User: A phenylalanine on a loop of the putative isomerase YddE, from Pseudomonadota, sits against the helices of a 71-residue minibinder.

Target: MRMYQVDAFTDQLFAGNPAAVLVLEDWLPDDLMLAITQENNLAETAFVKPRPDGAWDLRWFAPAHEVNFCGHATLATAHILLTKQGAASDLVFHTRVGELKVSKEAQGYRLDIPRLVPEAVESLPNEFADIFPAPPSSIFRNFENFFVDLGSADAVRSFEPDFAAIAKLGPVGLVVTGADTEEARADFVSRYFAPGAGIPEDPVTGSIHATLVPYWAEKLGRNRLMACQASMRGGWLDCELTEKRVLLAGDAVTFMEATIFLPDTV

Starting binder: GEELNPEIIMAYLRDIADDPEVPEDVREEARAIFDALEEGVSPELLRRGYDLLFYFFDNYPAELVSKFRWI

Folding the sequences together gives this model.
Amino acid sequence: MRMYQVDAFTDQLFAGNPAAVLVLEDWLPDDLMLAITQENNLAETAFVKPRPDGAWDLRWFAPAHEVNFCGHATLATAHILLTKQGAASDLVFHTRVGELKVSKEAQGYRLDIPRLVPEAVESLPNEFADIFPAPPSSIFRNFENFFVDLGSADAVRSFEPDFAAIAKLGPVGLVVTGADTEEARADFVSRYFAPGAGIPEDPVTGSIHATLVPYWAEKLGRNRLMACQASMRGGWLDCELTEKRVLLAGDAVTFMEATIFLPDTV
Amino acid sequence: GEELNPEIIMAYLRDIADDPEVPEDVREEARAIFDALEEGVSPELLRRGYDLLFYFFDNYPAELVSKFRWI
């Protein structure tokens, strides 16, 4: 069986967020898809199959379980379908969370996700104070994550996460973010930690931009923004805010095309 | 702040309502809000849905909640 490994939200190998992609004719058993994912030991593995109507069925697995949405693995899948499978531009994926649309750009691919409005935070758990030695300038959240504006890209890049302290938030993650300088390529930077959910630091996280982009669009007075997720690997998202959507464009690069062998009962 | 987006809230509510590992009281509330939103979107129903999602992520174990997370 053919498997690809793709670095998503990057035009450089060894950057962005790696995902495995398998293009199937029919679904494999769920326990086999999970086993393949665990063997890969990447953040996510995507499984995609064609539909009769010309759209695609798409599922994502992390080593622990199937996940409901994965932005970088969707981008990785689009890259493989368009470059290796001869698919037409403008892909429609049917997923556990509904339809996802990905279009080909002049450079890379554009994913379309719903906005998730930032909410003010009035008080934090006492354990949260162990994460930040000095009071941050701004704190907001959605139901999945806290977001902290550290005031600058330099503060984000130099931030030293205490994963044990962050894990005390339970499954709720932590995003640190900051504006970059006018000379920088990025308008804002971010880093994402959810050690309580099994993710110490995620290299590039599409979903947090559903909240980051509305926040930064308001603060910077623009609806089109370049984002950098400043993990060790790094990644780039060309973001656009519309009335109800966040559009995330990024490149992808194939690292590996492999033949894998499965048990005879597959 | 801004108006809550029904698409993302309804997607999470449906997945919670349909998952037998989620406690029955949470599943029933998620189903009730989802069904009401299908009949007609309102700011009050969206706020109820969003507040349920806050409650779920803040009060339930990571191994249950993490599979609903968008990445």
């Amino acid at each position: 069986m053919r498997m690809y490994q793709v670095d998503a939200f990057t035009d450089q190998l060894f950057a962005g967020n790696p995902a495995a992609v398998l293009v199937l004719e029919d679904w494999l058993p769920d326990d086999l898809m999970l086993a393949i994912t665990q063997e890969n030991n990447l953040a996510e593995t995507a499984f995609v199959k064609p539909r009769p109507d010309g759209a695609w069925d798409l599922r994502w697995f992390a080593p622990a379980h199937e996940v409901n949405f994965c932005g970088h693995a969707t981008l990785a899948t689009a890259h493989i379908l368009l470059t290796k499978q001869g698919a037409a531009s403008d892909l429609v994926f049917h997923t556990r969370v509904g339809e996802l649309k990905v279009s080909k750009e002049a450079q890379g691919y554009r994913l379309d996700i719903p906005r998730l409005v930032p909410e003010a935070v009035e008080s934090l758990p006492n354990e949260f104070a162990d994460i930040f030695p000095a009071p941050p300038s701004s704190i907001f959240r959605n139901f999945e994550n806290f977001f902290v504006d550290l005031g600058s890209a330099d503060a984000v890049r130099s931030f030293e996460p205490d994963f044990a302290a962050i894990a005390k938030l339970g499954p709720v993650g932590l995003v640190v973010t900051g504006a970059d300088t006018e000379e920088a390529r990025a308008d804002f930077v971010s880093r994402y930690f959810a050690p309580g959910a099994g993710i110490p630091e995620d290299p590039v996280t599409g979903s947090i931009h559903a909240t980051l982009v509305p926040y930064w669009a308001e603060k910077l007075g623009r609806n089109r923004l370049m984002a950098c997720q400043a993990s060790m690997r790094g990644g780039w998202l060309d973001c656009e805010l519309t009335e109800k959507r966040v559009l995330l464009a990024g490149d992808a690069v194939t690292f590996m095309e492999a033949t894998i062998f499965l048990p005879d009962t597959v | 702040g801004e108006e809550l987006n029904p698409e993302i809230i309804m997607a999470y509510l449906r997945d919670i309502a349909d998952d037998p590992e989620v406690p029955e009281d949470v599943r029933e509330e998620a189903r009730a809000i989802f069904d009401a939103l299908e009949e007609g979107v309102s700011p009050e129903l969206l706020r109820r849905g969003y507040d349920l999602l806050f409650y779920f992520f803040d009060n339930y174990p990571a191994e249950l909640v993490s599979k609903f997370r968008w990445i």

How do they meet?

Advisor: That residue, target Phe143, touches binder Tyr12 on helix 1 and Tyr50, Leu53, Phe54 and Phe57 on helix 3. The binder's tail, Arg69 to Ile71, hydrogen-bonds to target residues including Glu144, Tyr192 and Ser207. Every structure and outcome here is computed, not measured.

User: Taking this as the working design, how does E7I/F54W alter the interaction?

Advisor: It is predicted to diminish it. Binder Ile7 still touches target Pro114 and Arg245 but cannot form glutamate's salt bridge to the arginine. The bulkier Trp54 trades target Asn142 for Glu119. Either edit could be responsible.

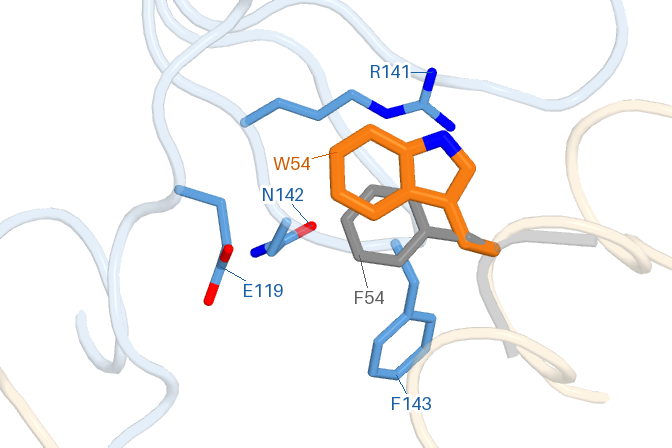
F54W, with the old side chain gray, the new one orange, and target Glu119, Arg141, Asn142 and Phe143 blue. Only one of the repeated predictions is pictured each time, with dashes for its possible hydrogen bonds; the description keeps to bonds found in a majority of the models.

User: Does Y12F/F68P/R69K bind more tightly than the working design?

Advisor: No; predicted binding is far weaker. Lacking a hydroxyl, binder Phe12 loses the hydrogen bond to target Glu144. Lys69 forms a salt bridge there but gives up arginine's hydrogen bonds to target Glu144, Asn145, Pro171 and Tyr192. Proline may also distort the binder's helix 4.

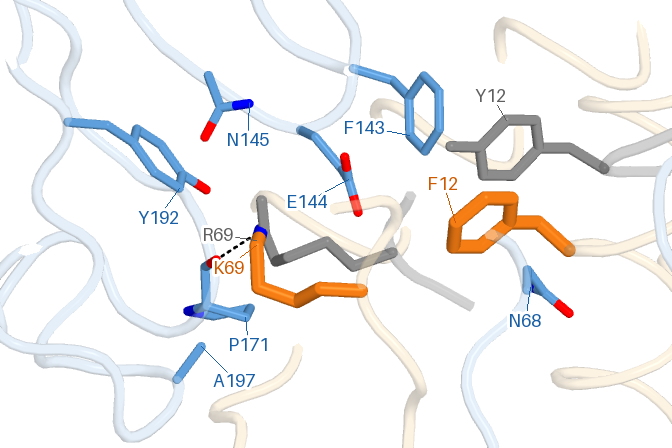
R69K and Y12F, with target Phe143, Glu144, Asn145, Pro171 and Tyr192.

User: Would E2A/E7I/S66A make a stronger or weaker binder?

Advisor: Much weaker, by prediction. Binder Glu2 and Glu7 surrender their salt bridges to target Arg115 and Arg245, while Ala66 settles against target Ala197. The lost charge pairing is a plausible cause.

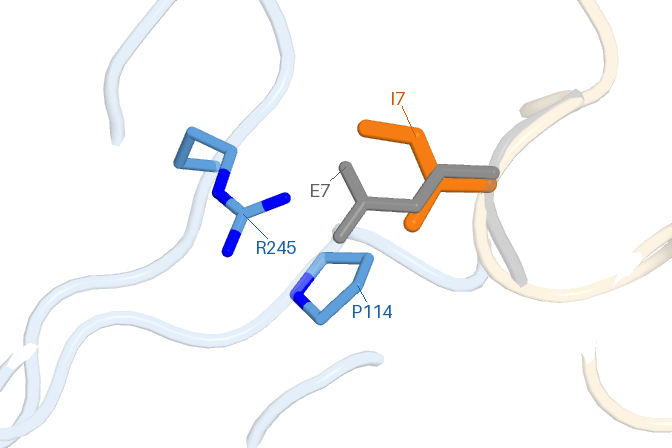
E7I beside target Pro114 and Arg245.

User: What does E2R/R47F/A62N do to the interaction?

Advisor: The modelled interaction weakens. With its charge reversed, binder residue 2 leaves target Arg115 for Glu119, which Phe47 no longer holds. Asn62 adds a hydrogen bond to the backbone of target Gly196, apparently too little to compensate.

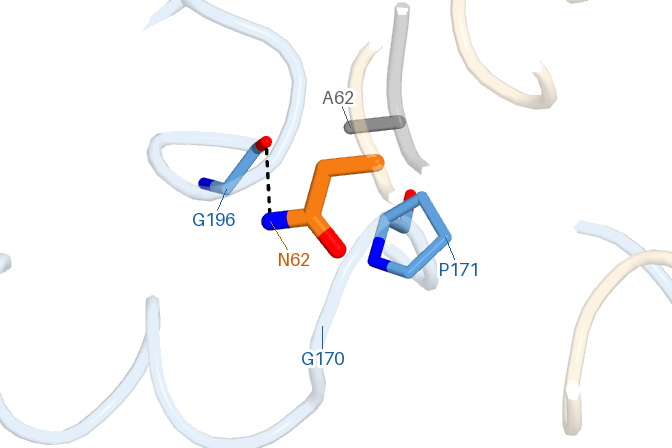
A62N with target Gly170, Pro171 and Gly196.

User: Does the R14E/R47N mutant bind more tightly?

Advisor: No, it is expected to bind more weakly. Binder Arg14's hydrogen bond to the target Arg96 backbone disappears, as does Arg47's salt bridge to target Glu119. Neither shorter replacement finds a lasting partner.

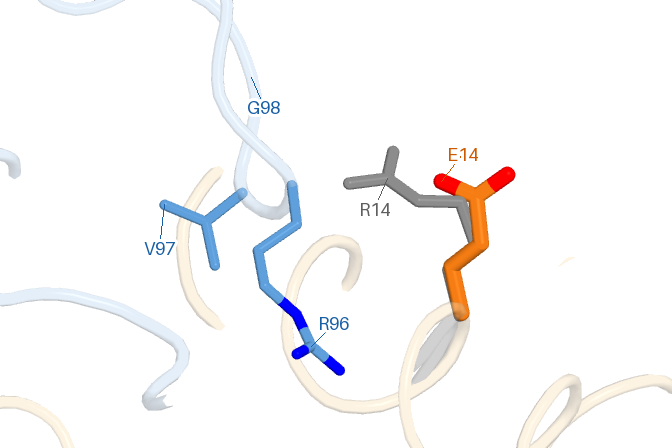
R14E with target Arg96, Val97 and Gly98.

User: Stronger or weaker with E2L/L4Y/R69P?

Advisor: Far weaker in the predictions. Binder Pro69 touches target His65 and Val67 but cannot donate arginine's hydrogen bonds. Leu2 also loses the salt bridge to target Arg115, while Tyr4 gains contact with target Lys244. Both polar losses may contribute.

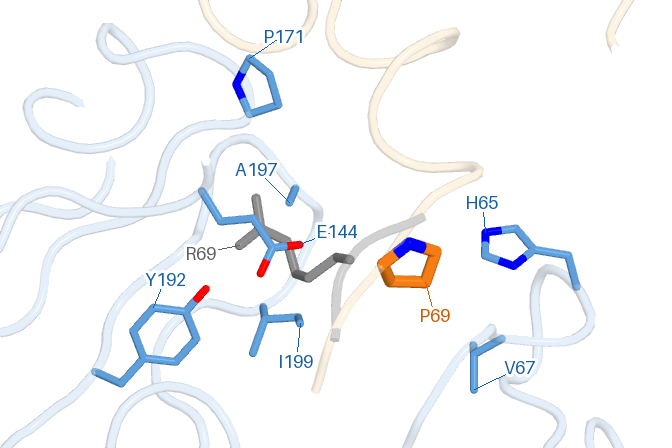
R69P amid target His65, Val67, Glu144, Pro171 and Tyr192.

User: How does R47Y/D58G/K67V affect the interaction?

Advisor: It is predicted to diminish it greatly. The original binder residues pair with target Glu119 and Arg141 and lean on target His65, and glycine could loosen helix 3. This mutant cannot be placed reliably on the target, however, so its contacts are unknown.

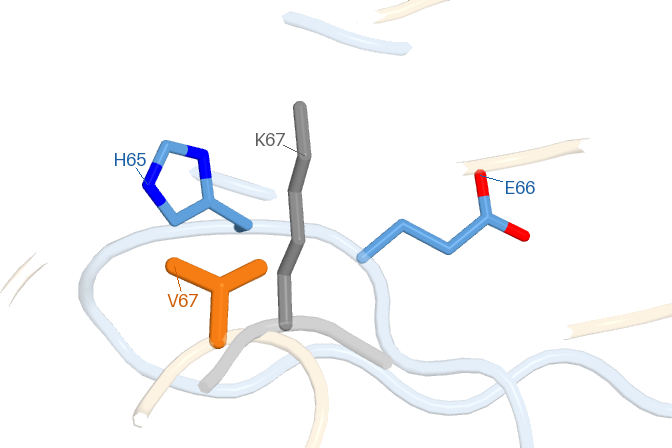
K67V with target His65 and Glu66.

User: Is binding tighter with L53F/R69A?

Advisor: No; computed binding is much weaker. Binder Phe53 meets target Phe143 as leucine does, but Ala69 is too short and nonpolar to replace arginine's hydrogen bonds, the likelier problem. Binder Tyr12 also loses hold of target Glu144.

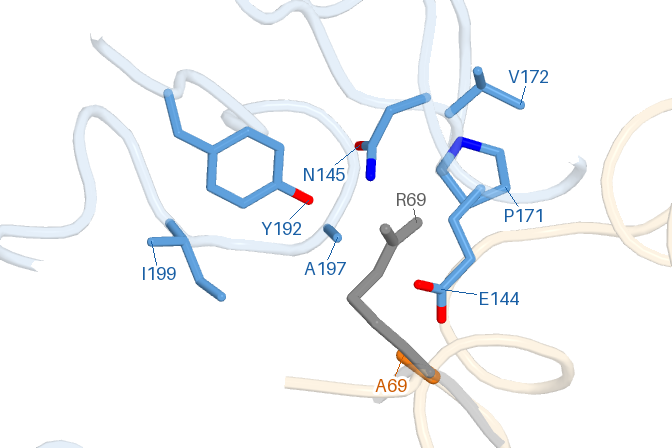
R69A with target Glu144, Asn145, Pro171 and Tyr192.

User: Would you call D15L/R69K/I71Y stronger or weaker?

Advisor: Stronger, as modelled, and it becomes the working design. Binder Tyr71 lays its ring against target Tyr192 and Ile199 and adds a backbone hydrogen bond to target Gly206. Leu15 replaces a hydrogen bond to target Asn68 with packing. Here Lys69 keeps arginine's hydrogen-bond partners, so lysine's fit seems to depend on the accompanying edits. No single edit can be credited.

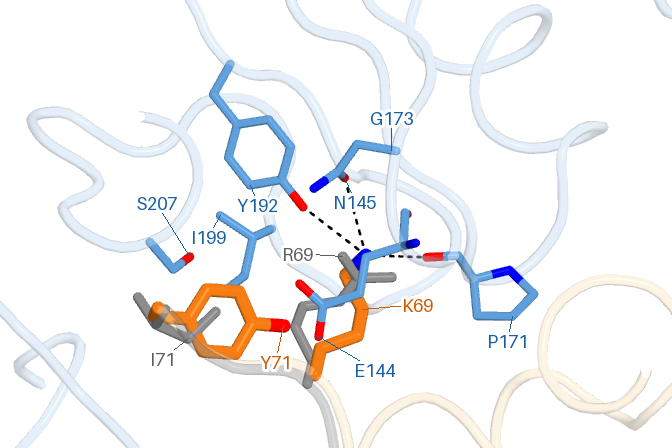
I71Y and R69K with target Glu144, Asn145, Tyr192, Ile199 and Ser207.

User: How does R47K/Y60M alter this new working design's interaction?

Advisor: The predicted interaction is about the same, so neither edit is kept. Binder Lys47 drops the salt bridge to target Glu119, suggesting that this pair is dispensable. Tyr60 only grazes target Pro171, leaving methionine little to lose.

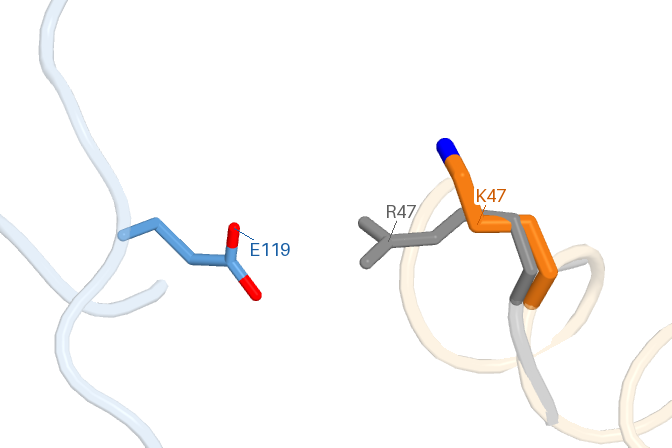
R47K with target Glu119.

User: Does A11I/F54L bind more tightly?

Advisor: Yes, it is predicted to, and both edits join the working design. Binder Ile11 rests against target Val97, which alanine hardly reaches. Leu54 keeps target Arg141 and Phe143 while releasing Glu119 and Asn142, and binder Asn5 gains a hydrogen bond to the target Arg115 backbone. A better nonpolar fit at either edited position could explain the gain.

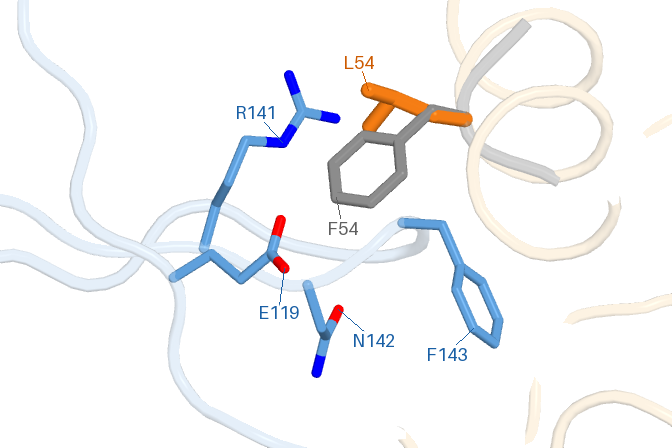
F54L with target Glu119, Arg141, Asn142 and Phe143.

User: Would L15A/F57L be stronger or weaker?

Advisor: Weaker, the predictions say. Binder Ala15 scarcely reaches target Asn68, and neighbouring Arg14 loses its hydrogen bond to target Arg96. Leu57 still touches target Phe143 and Glu144, though perhaps less snugly than a ring.

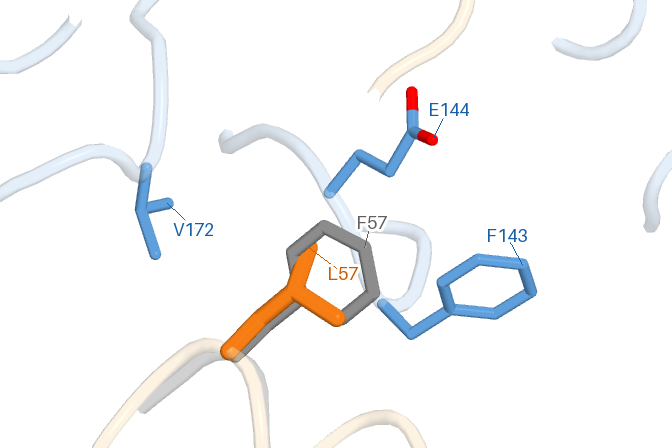
F57L with target Phe143, Glu144 and Val172.

User: What effect does Y12H/W70E have?

Advisor: It leaves the computed interaction essentially unaltered and is not adopted. Binder His12 keeps target Phe143 but loses Glu144. Glu70 gives up target Val97 and sits near the like charge of Glu144, yet retains its backbone hydrogen bonds to target Glu144 and Ser207. The main chain may be what matters here.

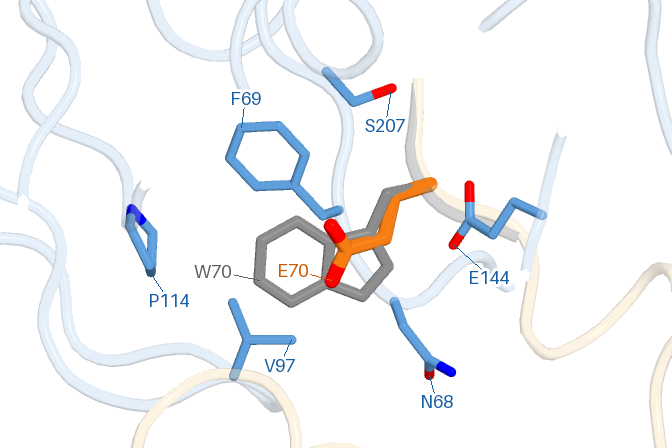
W70E with target Phe69, Val97, Glu144 and Ser207.

User: Does E3K/E7G/L15Y tighten binding?

Advisor: No; binding is expected to weaken. Binder Gly7 loses target Pro114 and Arg245, and glycine may destabilize helix 1. That plausibly outweighs Tyr15's new packing and hydrogen bond with target Arg96. Binder residue 3 stays peripheral.

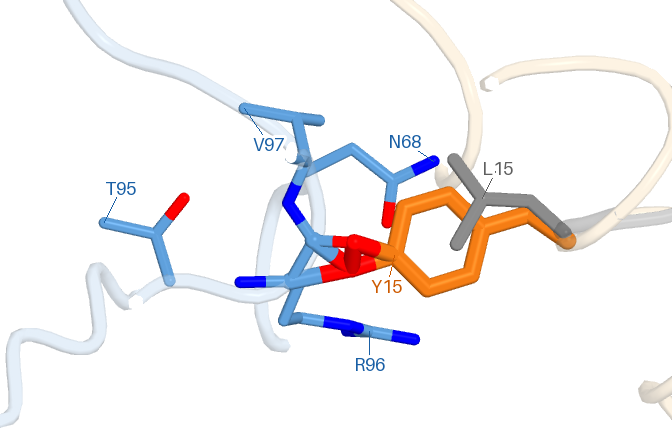
L15Y with target Asn68, Thr95, Arg96 and Val97.

User: Is L15V/L53M/W70N a stronger or weaker binder?

Advisor: Neither; predicted binding is comparable, and the working design stands. Binder Val15 only brushes target Asn68, while Met53 maintains contact with target Phe143. Asn70 preserves the backbone hydrogen bonds and adds a side-chain bond to target Glu144, again suggesting that tryptophan is optional.

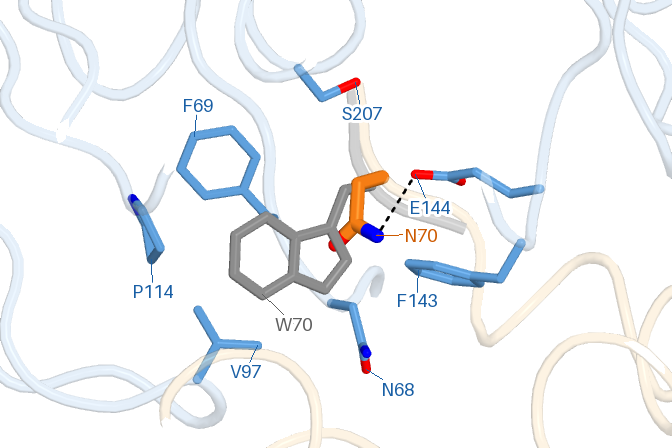
W70N with target Phe69, Val97, Glu144 and Ser207.

User: How does R47M/F68E change the interaction?

Advisor: The modelled interaction falls sharply. Binder Met47 loses target Glu119, a loss tolerated in R47K/Y60M. Glu68 gains contact with target His65, while binder Lys67 loses its backbone hydrogen bond to target Asn68. These changes hardly explain so large a drop; binder Phe68 may have a structural role.

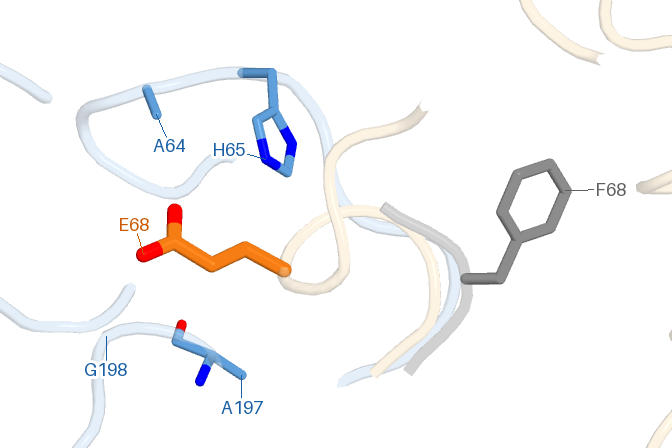
F68E, with the old binder laid onto the new pose, near target His65 and Ala197.

User: Does I11A/Y12H/L15I bind more tightly?

Advisor: No, predicted binding is essentially unchanged, so these edits are left out. Binder Ala11 still touches target Val97, His12 holds target Phe143 and Glu144, and Ile15 meets target Asn68 and Arg96. Ile11 seems unnecessary in this combination.

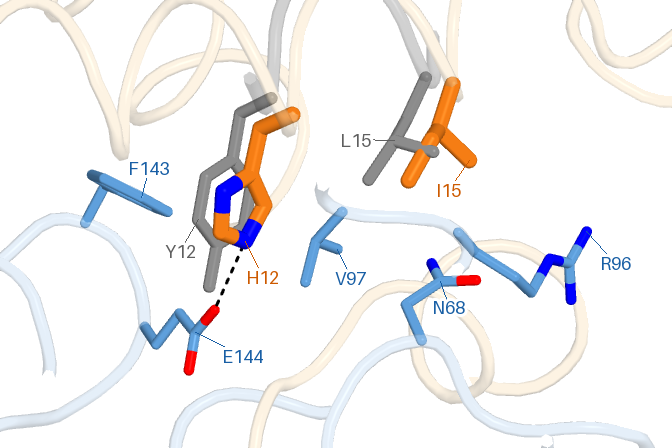
Y12H and L15I with target Asn68, Arg96, Val97, Phe143 and Glu144.

User: Would F57L/F68T come out stronger or weaker?

Advisor: Much weaker, as computed, though the contacts do not show why. Binder Leu57 keeps target Phe143 and Glu144, and Thr68, like phenylalanine, only skims the target. Since F57L costs less when paired with L15A, suspicion falls on losing Phe68, which may brace the binder and position its tail.

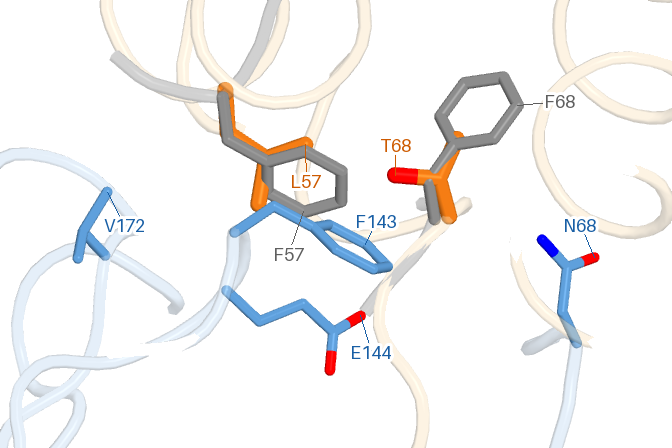
F57L and F68T with target Asn68, Phe143, Glu144 and Val172.

User: Which design is best overall?

Advisor: The one carrying A11I/D15L/F54L/R69K/I71Y. It is predicted to bind better than the start, and its interface is modelled with confidence.

Final binder: GEELNPEIIMIYLRLIADDPEVPEDVREEARAIFDALEEGVSPELLRRGYDLLLYFFDNYPAELVSKFKWY

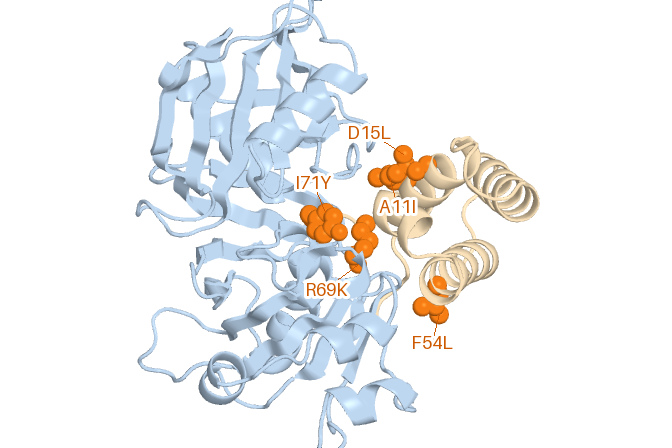
The whole final complex, with the target pale blue, the binder pale orange and side chains that differ from the start as orange spheres.

User: What does this target want from a binder?

Advisor: The predictions favor nonpolar side chains around target Phe143, supplied by binder Tyr50, Leu53, Leu54 and Phe57, with tyrosine or histidine at 12. In the tail, they favor a long, positive hydrogen-bond donor at 69 that reaches target Asn145 and Tyr192, and a backbone that pairs with target Phe69 and Ser207. Tyr71 belongs to the best combination, while position 70 tolerates polar replacements. They also favor keeping binder Glu7 opposite target Arg245, and probably Glu2 and Asp58 opposite target Arg115 and Arg141, with a medium-sized nonpolar residue at 15.

They disfavor alanine or proline at binder position 69, glycine in the contacting helices, and replacing Phe68, however little it touches the target. Because every mutant combines edits, each of these preferences remains an inference.